An arginine on one of the target's helices lay between two heavy-chain loops of the starting antibody, meeting backbone atoms, a leucine and an aspartate. The target was a signal transduction histidine kinase dimerisation/phosphoacceptor domain-containing protein from an Acidobacteriota bacterium, possibly a single domain of it, and the binder was an antibody Fv.

Target sequence: MLQPTSKGMSVDEPTDFRRLFHDLRNHLGVILSNAELLKDRAEKAGDEKVRSRAVQIEEGVFKALATANEIRSNLKTPE

Starting design, VH and VL: VH: EVQLVQSGAEVKKPGESLKISCKGSGYTFEYYYIGWVRQMPGKGLEWMGLIDPLESDTEYSPSFQGQVTISADKSITTAYLQWSSLKASDTAMYYCARLLGFYNIYADSWGQGTLVTVSS VL: DIVMTQTPLSSPVTLGQPASISCRSSQSLVDSYGIIALSWLQQRPGQPPRLLIYEASDRRSGVPDRFSGSGAGTDFTLKISRVEAEDVGVYYCMQGLQQPVTFGGGTKVEIK

The two are predicted to dock like this:
Amino acid sequence: MLQPTSKGMSVDEPTDFRRLFHDLRNHLGVILSNAELLKDRAEKAGDEKVRSRAVQIEEGVFKALATANEIRSNLKTPE
Amino acid sequence: EVQLVQSGAEVKKPGESLKISCKGSGYTFEYYYIGWVRQMPGKGLEWMGLIDPLESDTEYSPSFQGQVTISADKSITTAYLQWSSLKASDTAMYYCARLLGFYNIYADSWGQGTLVTVSS
Amino acid sequence: DIVMTQTPLSSPVTLGQPASISCRSSQSLVDSYGIIALSWLQQRPGQPPRLLIYEASDRRSGVPDRFSGSGAGTDFTLKISRVEAEDVGVYYCMQGLQQPVTFGGGTKVEIK
Repeated sequence: MLQPTSKGMSVDEPTDFRRLFHDLRNHLGVILSNAELLKDRAEKAGDEKVRSRAVQIEEGVFKALATANEIRSNLKTPE
Repeated sequence: EVQLVQSGAEVKKPGESLKISCKGSGYTFEYYYIGWVRQMPGKGLEWMGLIDPLESDTEYSPSFQGQVTISADKSITTAYLQWSSLKASDTAMYYCARLLGFYNIYADSWGQGTLVTVSS
Repeated sequence: DIVMTQTPLSSPVTLGQPASISCRSSQSLVDSYGIIALSWLQQRPGQPPRLLIYEASDRRSGVPDRFSGSGAGTDFTLKISRVEAEDVGVYYCMQGLQQPVTFGGGTKVEIK
């Protein structure tokens, strides 16, 4: 178990979290874009059930991004 | 419902600076990339680069790296394209577009364009 | 960079007749999920580009069904089954697989 000093420990943690958040943001961006494509296809087909599912996926992505930002915010200002 | 509204036409002289804007509405602006495209008079479309407004991450086409600055202010749902010193060869129509995808990018909504004229 | 080559440069067409536009990429546009990263854009005179077709063959909602896209790998085609006056303009293929995004040189469709 390391007893970190302020000089030895903190520099890499924000970088590692930034990389993980970047990756998460990109994954959610891919999901969001596919939901937009599903909505477009459902509108052409008149398929209300598929369109509604795609909207729910988009809303889930919006919530996940908001939660991820809240987590990032709390890690920068730990209590 | 998705709209991208660009700033008005500009007439400038060589060496002047310029910042043009692209305001998004009808969607959650910061969650989608914005791309910039140049069209020189009578010519085709040229990719300039893109920005992730959420992270302020940019990617430039090699032809435009160091030539322009792409930025965004998500608090006012606006992306920008900026020159520090315009040249006559910068005379063109400039479009912004909302981008979908990461592995499979396509431009699903386009701004109306901003004509930039650079002449003595 | 992925080079996109479009032919013809100009396609004069009689009203009501078909038009066919070809686009070739210097490498495959299939992504890791088997999706084709090829779009077709329409630019009417004095207007911004407009998305017509994505994923090589999927029409954007609101685009008339006289427009169809086809192709796989590196060879793609946009067809207009019966050209109308409102179809006059320049058409571009666009690859979105790889940065930088690249466009074909454009094909001008005009009424003869």

All structures and binding changes described here were computed, not measured in the lab. Numbering is sequential along each chain, and binder residues are marked VH or VL.

That arginine was target Arg25. VH also covered target Phe21, Asn26, Leu32, Glu36, Leu37, Phe62 and Leu65, while VL faced target Leu37, Asp40, Arg41 and Lys44. Each candidate was made from, and compared with, the best design so far, called the reference.

## Candidate 1: VL Arg59

VL Arg59 to Gln was predicted to strengthen binding. The arginine had made only a backbone hydrogen bond to target Lys44, whereas glutamine both hydrogen-bonded to the lysine and rested against it. Target Lys44 also gained contacts with VL Ser61 and Val63 and a salt bridge with VL Asp65. Removing a positive charge may have let the lysine settle closer. The substitution was carried forward.

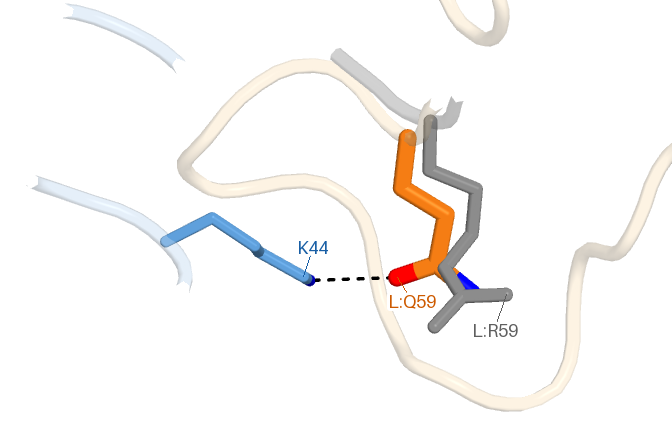
VL Arg59 to Gln beside target Lys44, with the old side chain gray, the new one orange and the target residue blue. These views use one predicted model apiece and draw its polar contacts as dashes; the description keeps to bonds found in a majority of the models.

## Candidate 2: VH Glu55

With VH Glu55 to Asp, predicted binding was reduced. Glutamate had lain against target Phe21 and formed a salt bridge with target Arg72, but aspartate scarcely reached either. It carries the same charge on a side chain one methylene shorter, so lost reach was the likely cost in this background. The reference stood.

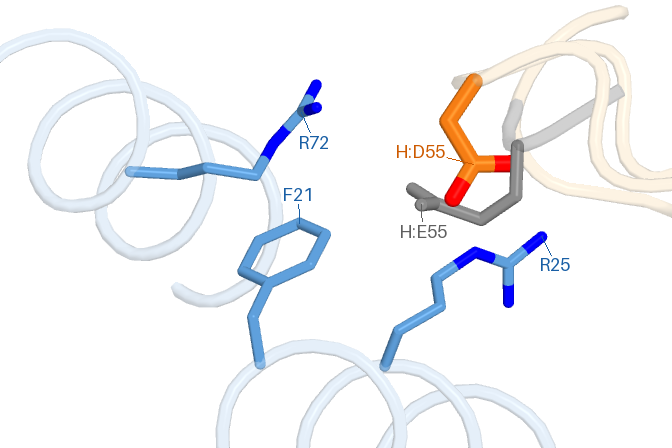
VH Glu55 to Asp, with target Phe21, Arg25 and Arg72.

## Candidate 3: VH Tyr32 and VL Ser61

Combining VH Tyr32 to Ile with VL Ser61 to His was predicted to be strongly deleterious. The tyrosine had contacted target Leu32 and hydrogen-bonded to target Glu36, while the serine had hydrogen-bonded to target Asp40 and nestled against Glu43 and Lys44. The candidate could not be placed reliably on the target, so its contacts were unknown, and neither substitution could be singled out. Both were dropped.

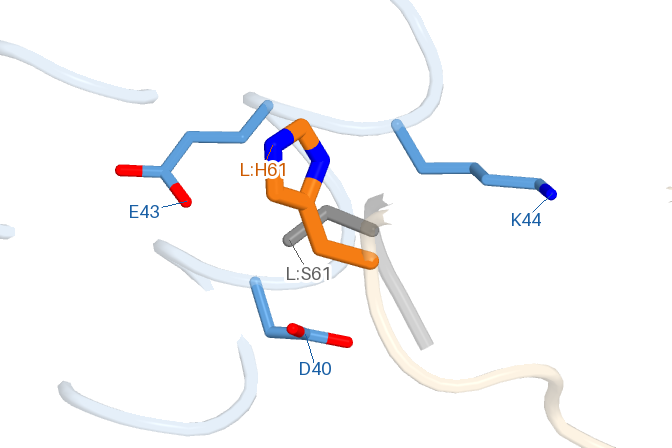
VL Ser61 to His, with target Asp40, Glu43 and Lys44.

## Candidate 4: VH Tyr32

VH Tyr32 to His underperformed in silico by a wide margin and was not kept. Histidine still touched target Leu32 but gave up the packing and hydrogen bond with Glu36, and neighbouring VH Tyr31 lost its backbone hydrogen bond to target Arg25. The smaller ring apparently could not serve both the nonpolar leucine and the carboxylate, as tyrosine had.

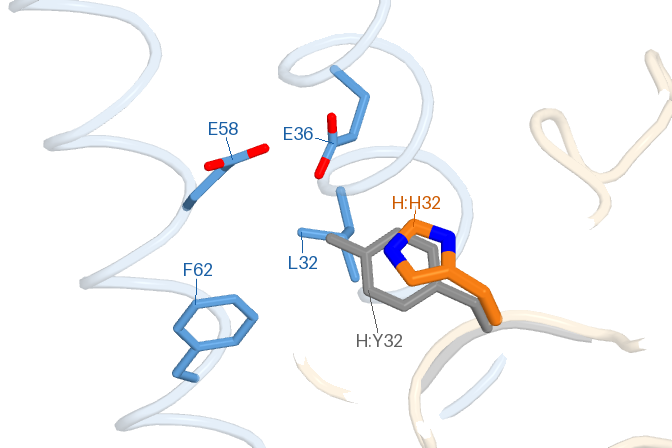
VH Tyr32 to His among target Leu32, Glu36, Glu58 and Phe62.

## Candidate 5: VH Tyr32

VH Tyr32 to Gly was predicted to weaken binding greatly. No trustworthy arrangement of the complex emerged. Glycine has no side chain to cover target Leu32 or hydrogen-bond to target Glu36, and it also makes a loop more flexible. Either effect could have contributed, and the tyrosine stayed.

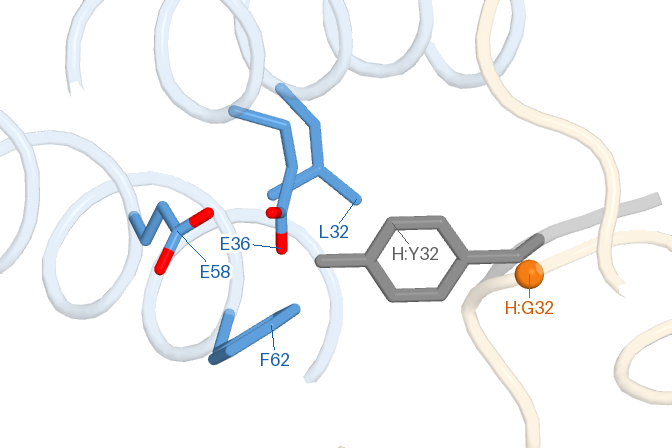
VH Tyr32 to Gly, with target Leu32, Glu36, Glu58 and Phe62.

## Candidate 6: VH Tyr31 and Tyr106

The candidate carrying VH Tyr31 to Asn and VH Tyr106 to Met was predicted to bind more weakly. Asparagine preserved the backbone hydrogen bond to target Arg25 and the contact with Leu65, but touched target Leu32 in place of Phe62. Methionine met target Leu37, as its predecessor had. Elsewhere, VH Asp108 came close to the like-charged target Glu36. Lost aromatic packing or repulsion may have mattered, but the substitutions were not tested separately. Neither was retained.

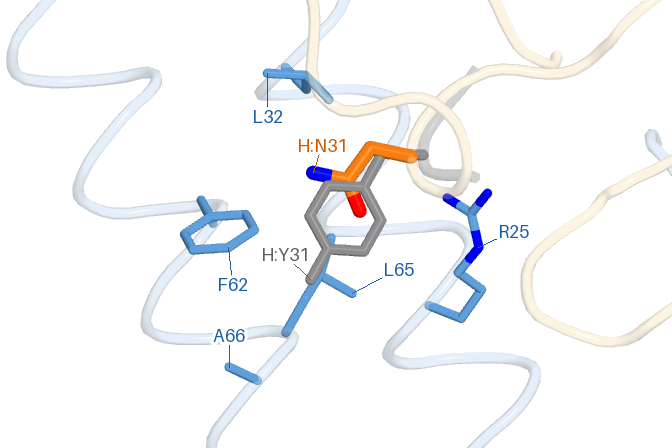
VH Tyr31 to Asn, with target Arg25, Leu32, Phe62, Leu65 and Ala66.

## Candidate 7: VH Phe102

VH Phe102 to Lys outperformed the reference in silico. Phenylalanine had covered target Arg25, Gly29 and Val30, whereas lysine only grazed His22 and Asn26 of the target. VH Tyr33 gained contact with target Arg25, and VH Glu55 exchanged its salt bridge to target Arg72 for packing and a hydrogen bond with His22. VH Thr28 lost its packing against target Phe62, and VH Gly101 its hydrogen bond to target Ser33. These mixed changes did not clearly explain the gain. The candidate became the reference.

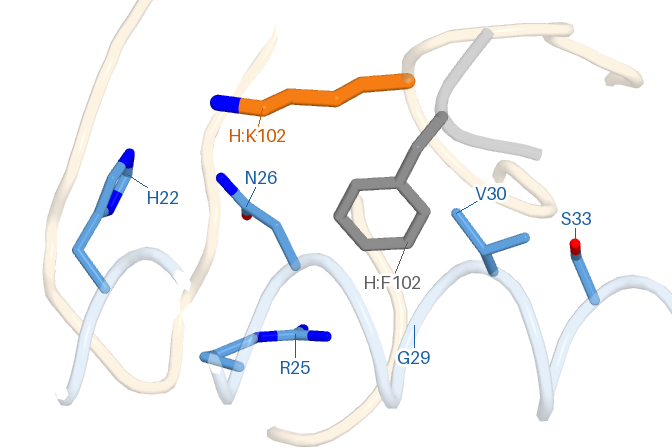
VH Phe102 to Lys near target His22, Arg25, Asn26, Gly29, Val30 and Ser33.

## Candidate 8: VH Gly101

VH Gly101 to Tyr left predicted binding essentially unchanged. Glycine had only brushed target Ser33, while tyrosine lay across target Asn26, Gly29 and Val30 and hydrogen-bonded to the asparagine's backbone. However, VH Tyr33 lost its own hydrogen bond to that asparagine, and VH Glu55 switched from target His22 back to Arg72. Gains and losses may have cancelled. The reference kept its glycine.

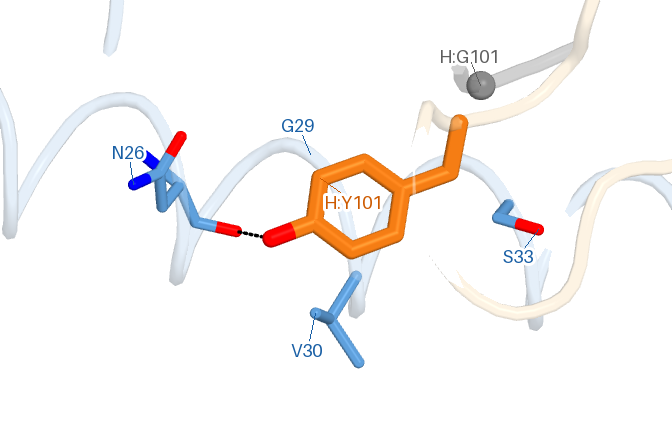
VH Gly101 to Tyr, with target Asn26, Gly29, Val30 and Ser33.

## Candidate 9: VH Leu54

VH Leu54 to Ser was predicted to be deleterious and was set aside. Leucine had leaned on target Arg25, and serine hydrogen-bonded to it instead. Some contacts returned elsewhere, but VH Tyr33 no longer packed against that arginine, nor VH Glu55 against target Phe21. A small polar group seemed a poor replacement for nonpolar bulk here.

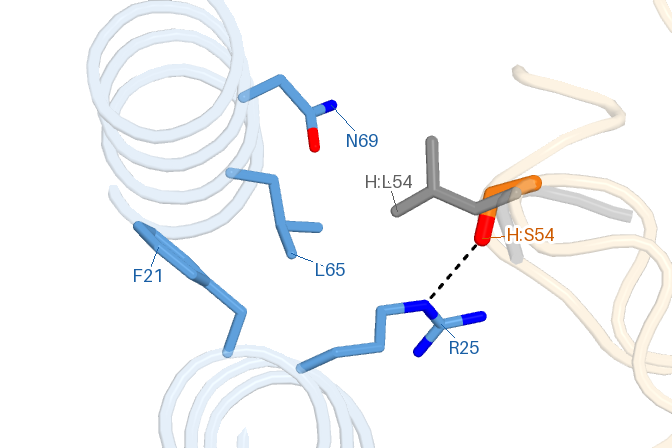
VH Leu54 to Ser, with target Phe21, Arg25, Leu65 and Asn69.

## Candidate 10: VH Tyr32 and Asp52

When VH Tyr32 to Arg was paired with VH Asp52 to Arg, predicted binding was sharply reduced. VH Arg32 still touched target Leu32 and formed salt bridges with Glu36 and Glu58, but it lost the tyrosine's contact with target Phe62 and approached the positive Lys39. VH Arg52 put a like charge beside target Arg25, where aspartate had made a salt bridge. Several other contacts with target Arg25 disappeared too. Repulsion plausibly outweighed the new ion pairs, though each substitution's share was unknown. Both were discarded.

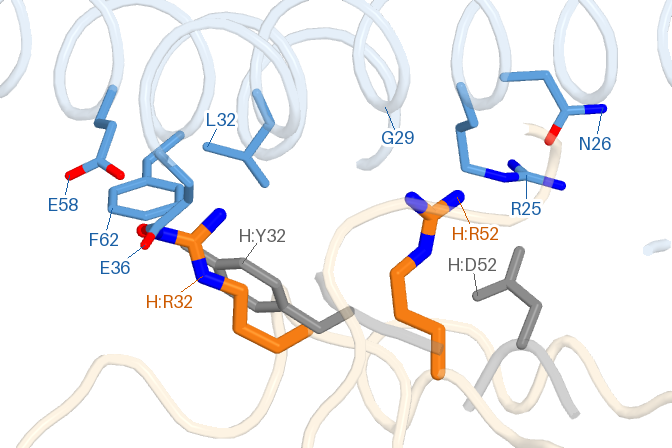
VH Tyr32 to Arg and VH Asp52 to Arg, with target residues including Arg25, Leu32, Glu36, Glu58 and Phe62.

## Candidate 11: VL Tyr54

With VL Tyr54 to Phe, the Fv was predicted to bind far more weakly. This framework tyrosine had contacted target Leu37, Asp40 and Arg41 and hydrogen-bonded to the aspartate. Phenylalanine kept only the leucine contact. VL Ser61 also lost a hydrogen bond to target Asp40 and its packing against Glu43 and Lys44. Because the two side chains differ only by a hydroxyl, that group probably helped hold this part of VL against the helix. The reference stood.

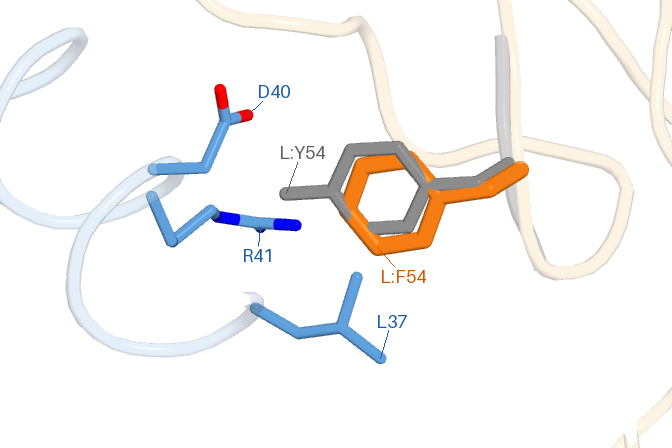
VL Tyr54 to Phe beside target Leu37, Asp40 and Arg41.

## Candidate 12: VH Lys102 and VL Tyr54

Together, VH Lys102 to Thr and VL Tyr54 to Met underperformed severely in silico. Threonine engaged target Asn26 more closely than lysine had, hydrogen-bonding to its backbone. Methionine reached target Leu37 but neither Asp40 nor Arg41. The resemblance to candidate 11 suggested the missing hydroxyl as a cause, although the threonine's effect was not isolated. Neither substitution went forward.

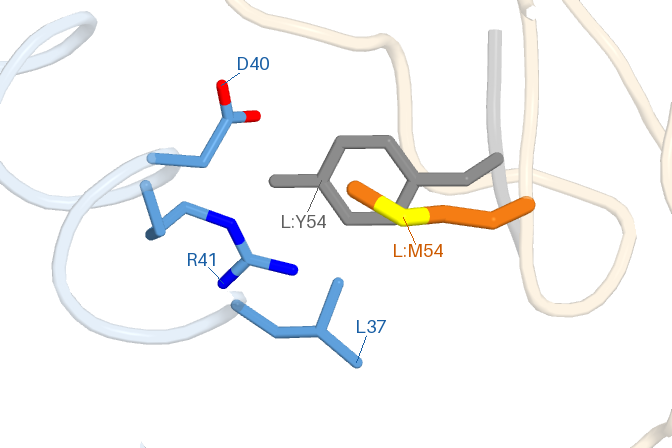
VL Tyr54 to Met, with target Leu37, Asp40 and Arg41.

## Candidate 13: VL Tyr54

VL Tyr54 to Arg was predicted to be highly deleterious and was rejected. Arginine could in principle pair with target Asp40, the tyrosine's hydrogen-bond partner, but the modelled complex was too uncertain for contacts to be read. A long, flexible cation may have been unable to replace a rigid ring with a precisely placed hydroxyl.

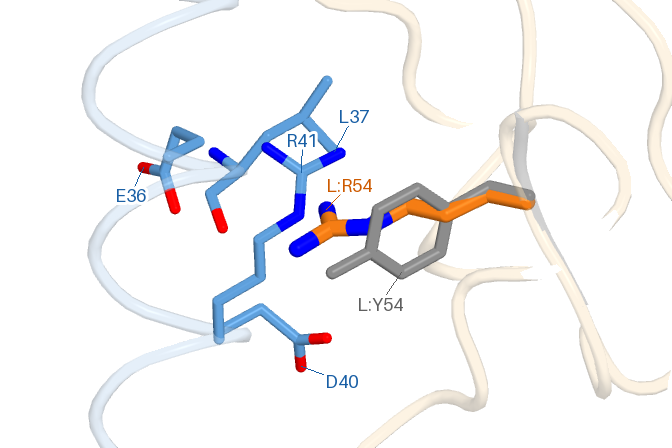
VL Tyr54 to Arg laid onto the reference pose, with target Glu36, Leu37, Asp40 and Arg41.

## Candidate 14: VH Thr28 and Glu55

The pairing of VH Thr28 to Arg with VH Glu55 to Asp was predicted to be beneficial. Arginine lay against target Phe62, which threonine had hardly reached. Aspartate kept the contact with target Phe21 but gave up those with His22 and Arg25, and VH Leu54 shifted from target Arg25 to Leu65 and Asn69.

The same aspartate had reduced predicted binding in candidate 2, where it cost a salt bridge to target Arg72. The present reference already lacked that bridge, so shortening may have cost less while the new packing helped. With the backgrounds differing, neither substitution could take sole credit. Both entered the reference.

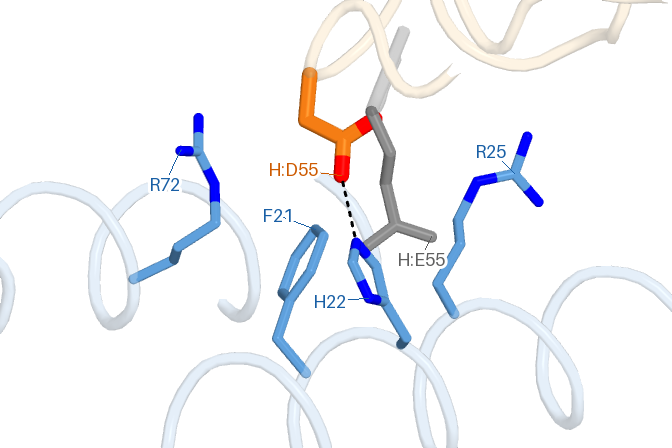
VH Glu55 to Asp, with target Phe21, His22, Arg25 and Arg72.

## Candidate 15: VH Arg98

VH Arg98 to Thr greatly reduced predicted binding. Arginine had formed a salt bridge with target Glu36, whereas threonine made no consistent contact, and VH Leu100 lost its packing against target Ser33 and Leu37. The arginine may have both supported the loop and offset the negative charge of VH Asp108 near the target glutamate. It remained in the reference.

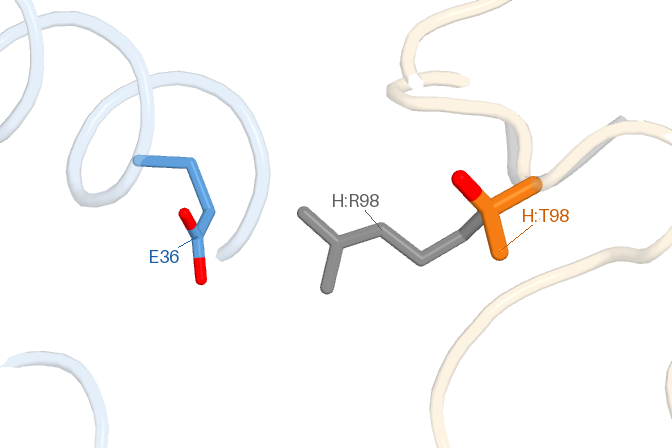
VH Arg98 to Thr beside target Glu36.

## Candidate 16: VH Leu54

VH Leu54 to Arg was predicted to weaken binding severely and was not adopted. Arginine retained the leucine's contact with target Leu65 but not Asn69. Although VH Asp55 gained a salt bridge to target Arg25, it left Phe21, and target Arg25 lost its contacts with VH Tyr31 and Tyr33. A second positive side chain in this region may have disturbed the arrangement around the target arginine.

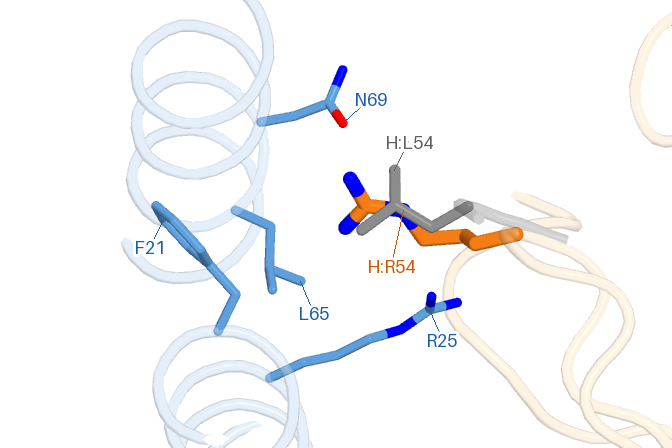
VH Leu54 to Arg, with target Phe21, Arg25, Leu65 and Asn69.

## Candidate 17: VH Tyr103 and VL Tyr54

The candidate with VH Tyr103 to Ser and VL Tyr54 to Arg was predicted to bind much more weakly. Serine only skimmed target Asn26, where tyrosine had rested. VL Arg54 touched target Leu37 and did form a salt bridge with Asp40, yet VH Leu100 and Tyr106 both lost contact with that leucine. The substitutions' effects could not be separated, but the result agreed with candidate 13: a complementary charge did not appear to replace the VL tyrosine. Both were dropped.

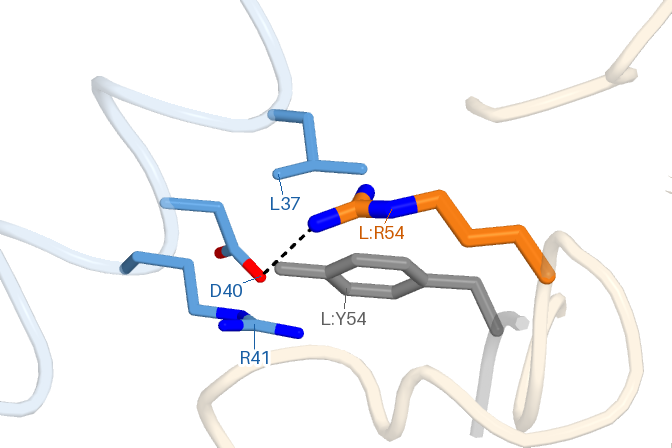
VL Tyr54 to Arg, with target Leu37, Asp40 and Arg41.

## What the predictions favored

Candidate 14 was the best design overall and far outperformed the start in silico. It carried VH Thr28 to Arg, VH Glu55 to Asp, VH Phe102 to Lys and VL Arg59 to Gln.

Final design: VH: EVQLVQSGAEVKKPGESLKISCKGSGYRFEYYYIGWVRQMPGKGLEWMGLIDPLDSDTEYSPSFQGQVTISADKSITTAYLQWSSLKASDTAMYYCARLLGKYNIYADSWGQGTLVTVSS VL: DIVMTQTPLSSPVTLGQPASISCRSSQSLVDSYGIIALSWLQQRPGQPPRLLIYEASDQRSGVPDRFSGSGAGTDFTLKISRVEAEDVGVYYCMQGLQQPVTFGGGTKVEIK

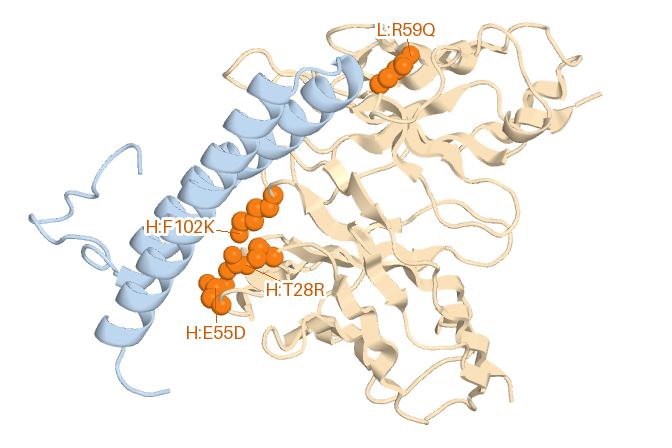
The whole final complex, with the target pale blue, the binder pale orange and the side chains that differ from the start as orange spheres.

The predictions favored specific partners for the target's acidic residues. Target Glu36 was best served by VH Tyr32, which combined a hydrogen bond with packing against target Leu32 and Phe62, and by the positive charge of VH Arg98. Target Asp40 was best served by VL Tyr54, hydroxyl included, with VL Arg60 and Ser61 alongside. Near target Lys44, neutral glutamine was preferred to arginine at VL position 59.

Around target Arg25, the favored design kept an acid at VH position 52, tyrosines at VH positions 31 and 33, and a nonpolar leucine nearby at VH position 54, though only the leucine was tested alone. VH Arg28 and Asp55 were supported only as a pair. There was more latitude at VH position 101, which tolerated tyrosine, and VH position 102, where lysine was preferred to phenylalanine.

The predictions argued against replacing VH Tyr32, VH Arg98 or VL Tyr54, shrinking VH Leu54 to serine, or putting arginine into the VH loop that holds positions 52 and 54. They favored keeping well-fitted rings and their hydrogen bonds over trading them for new salt bridges.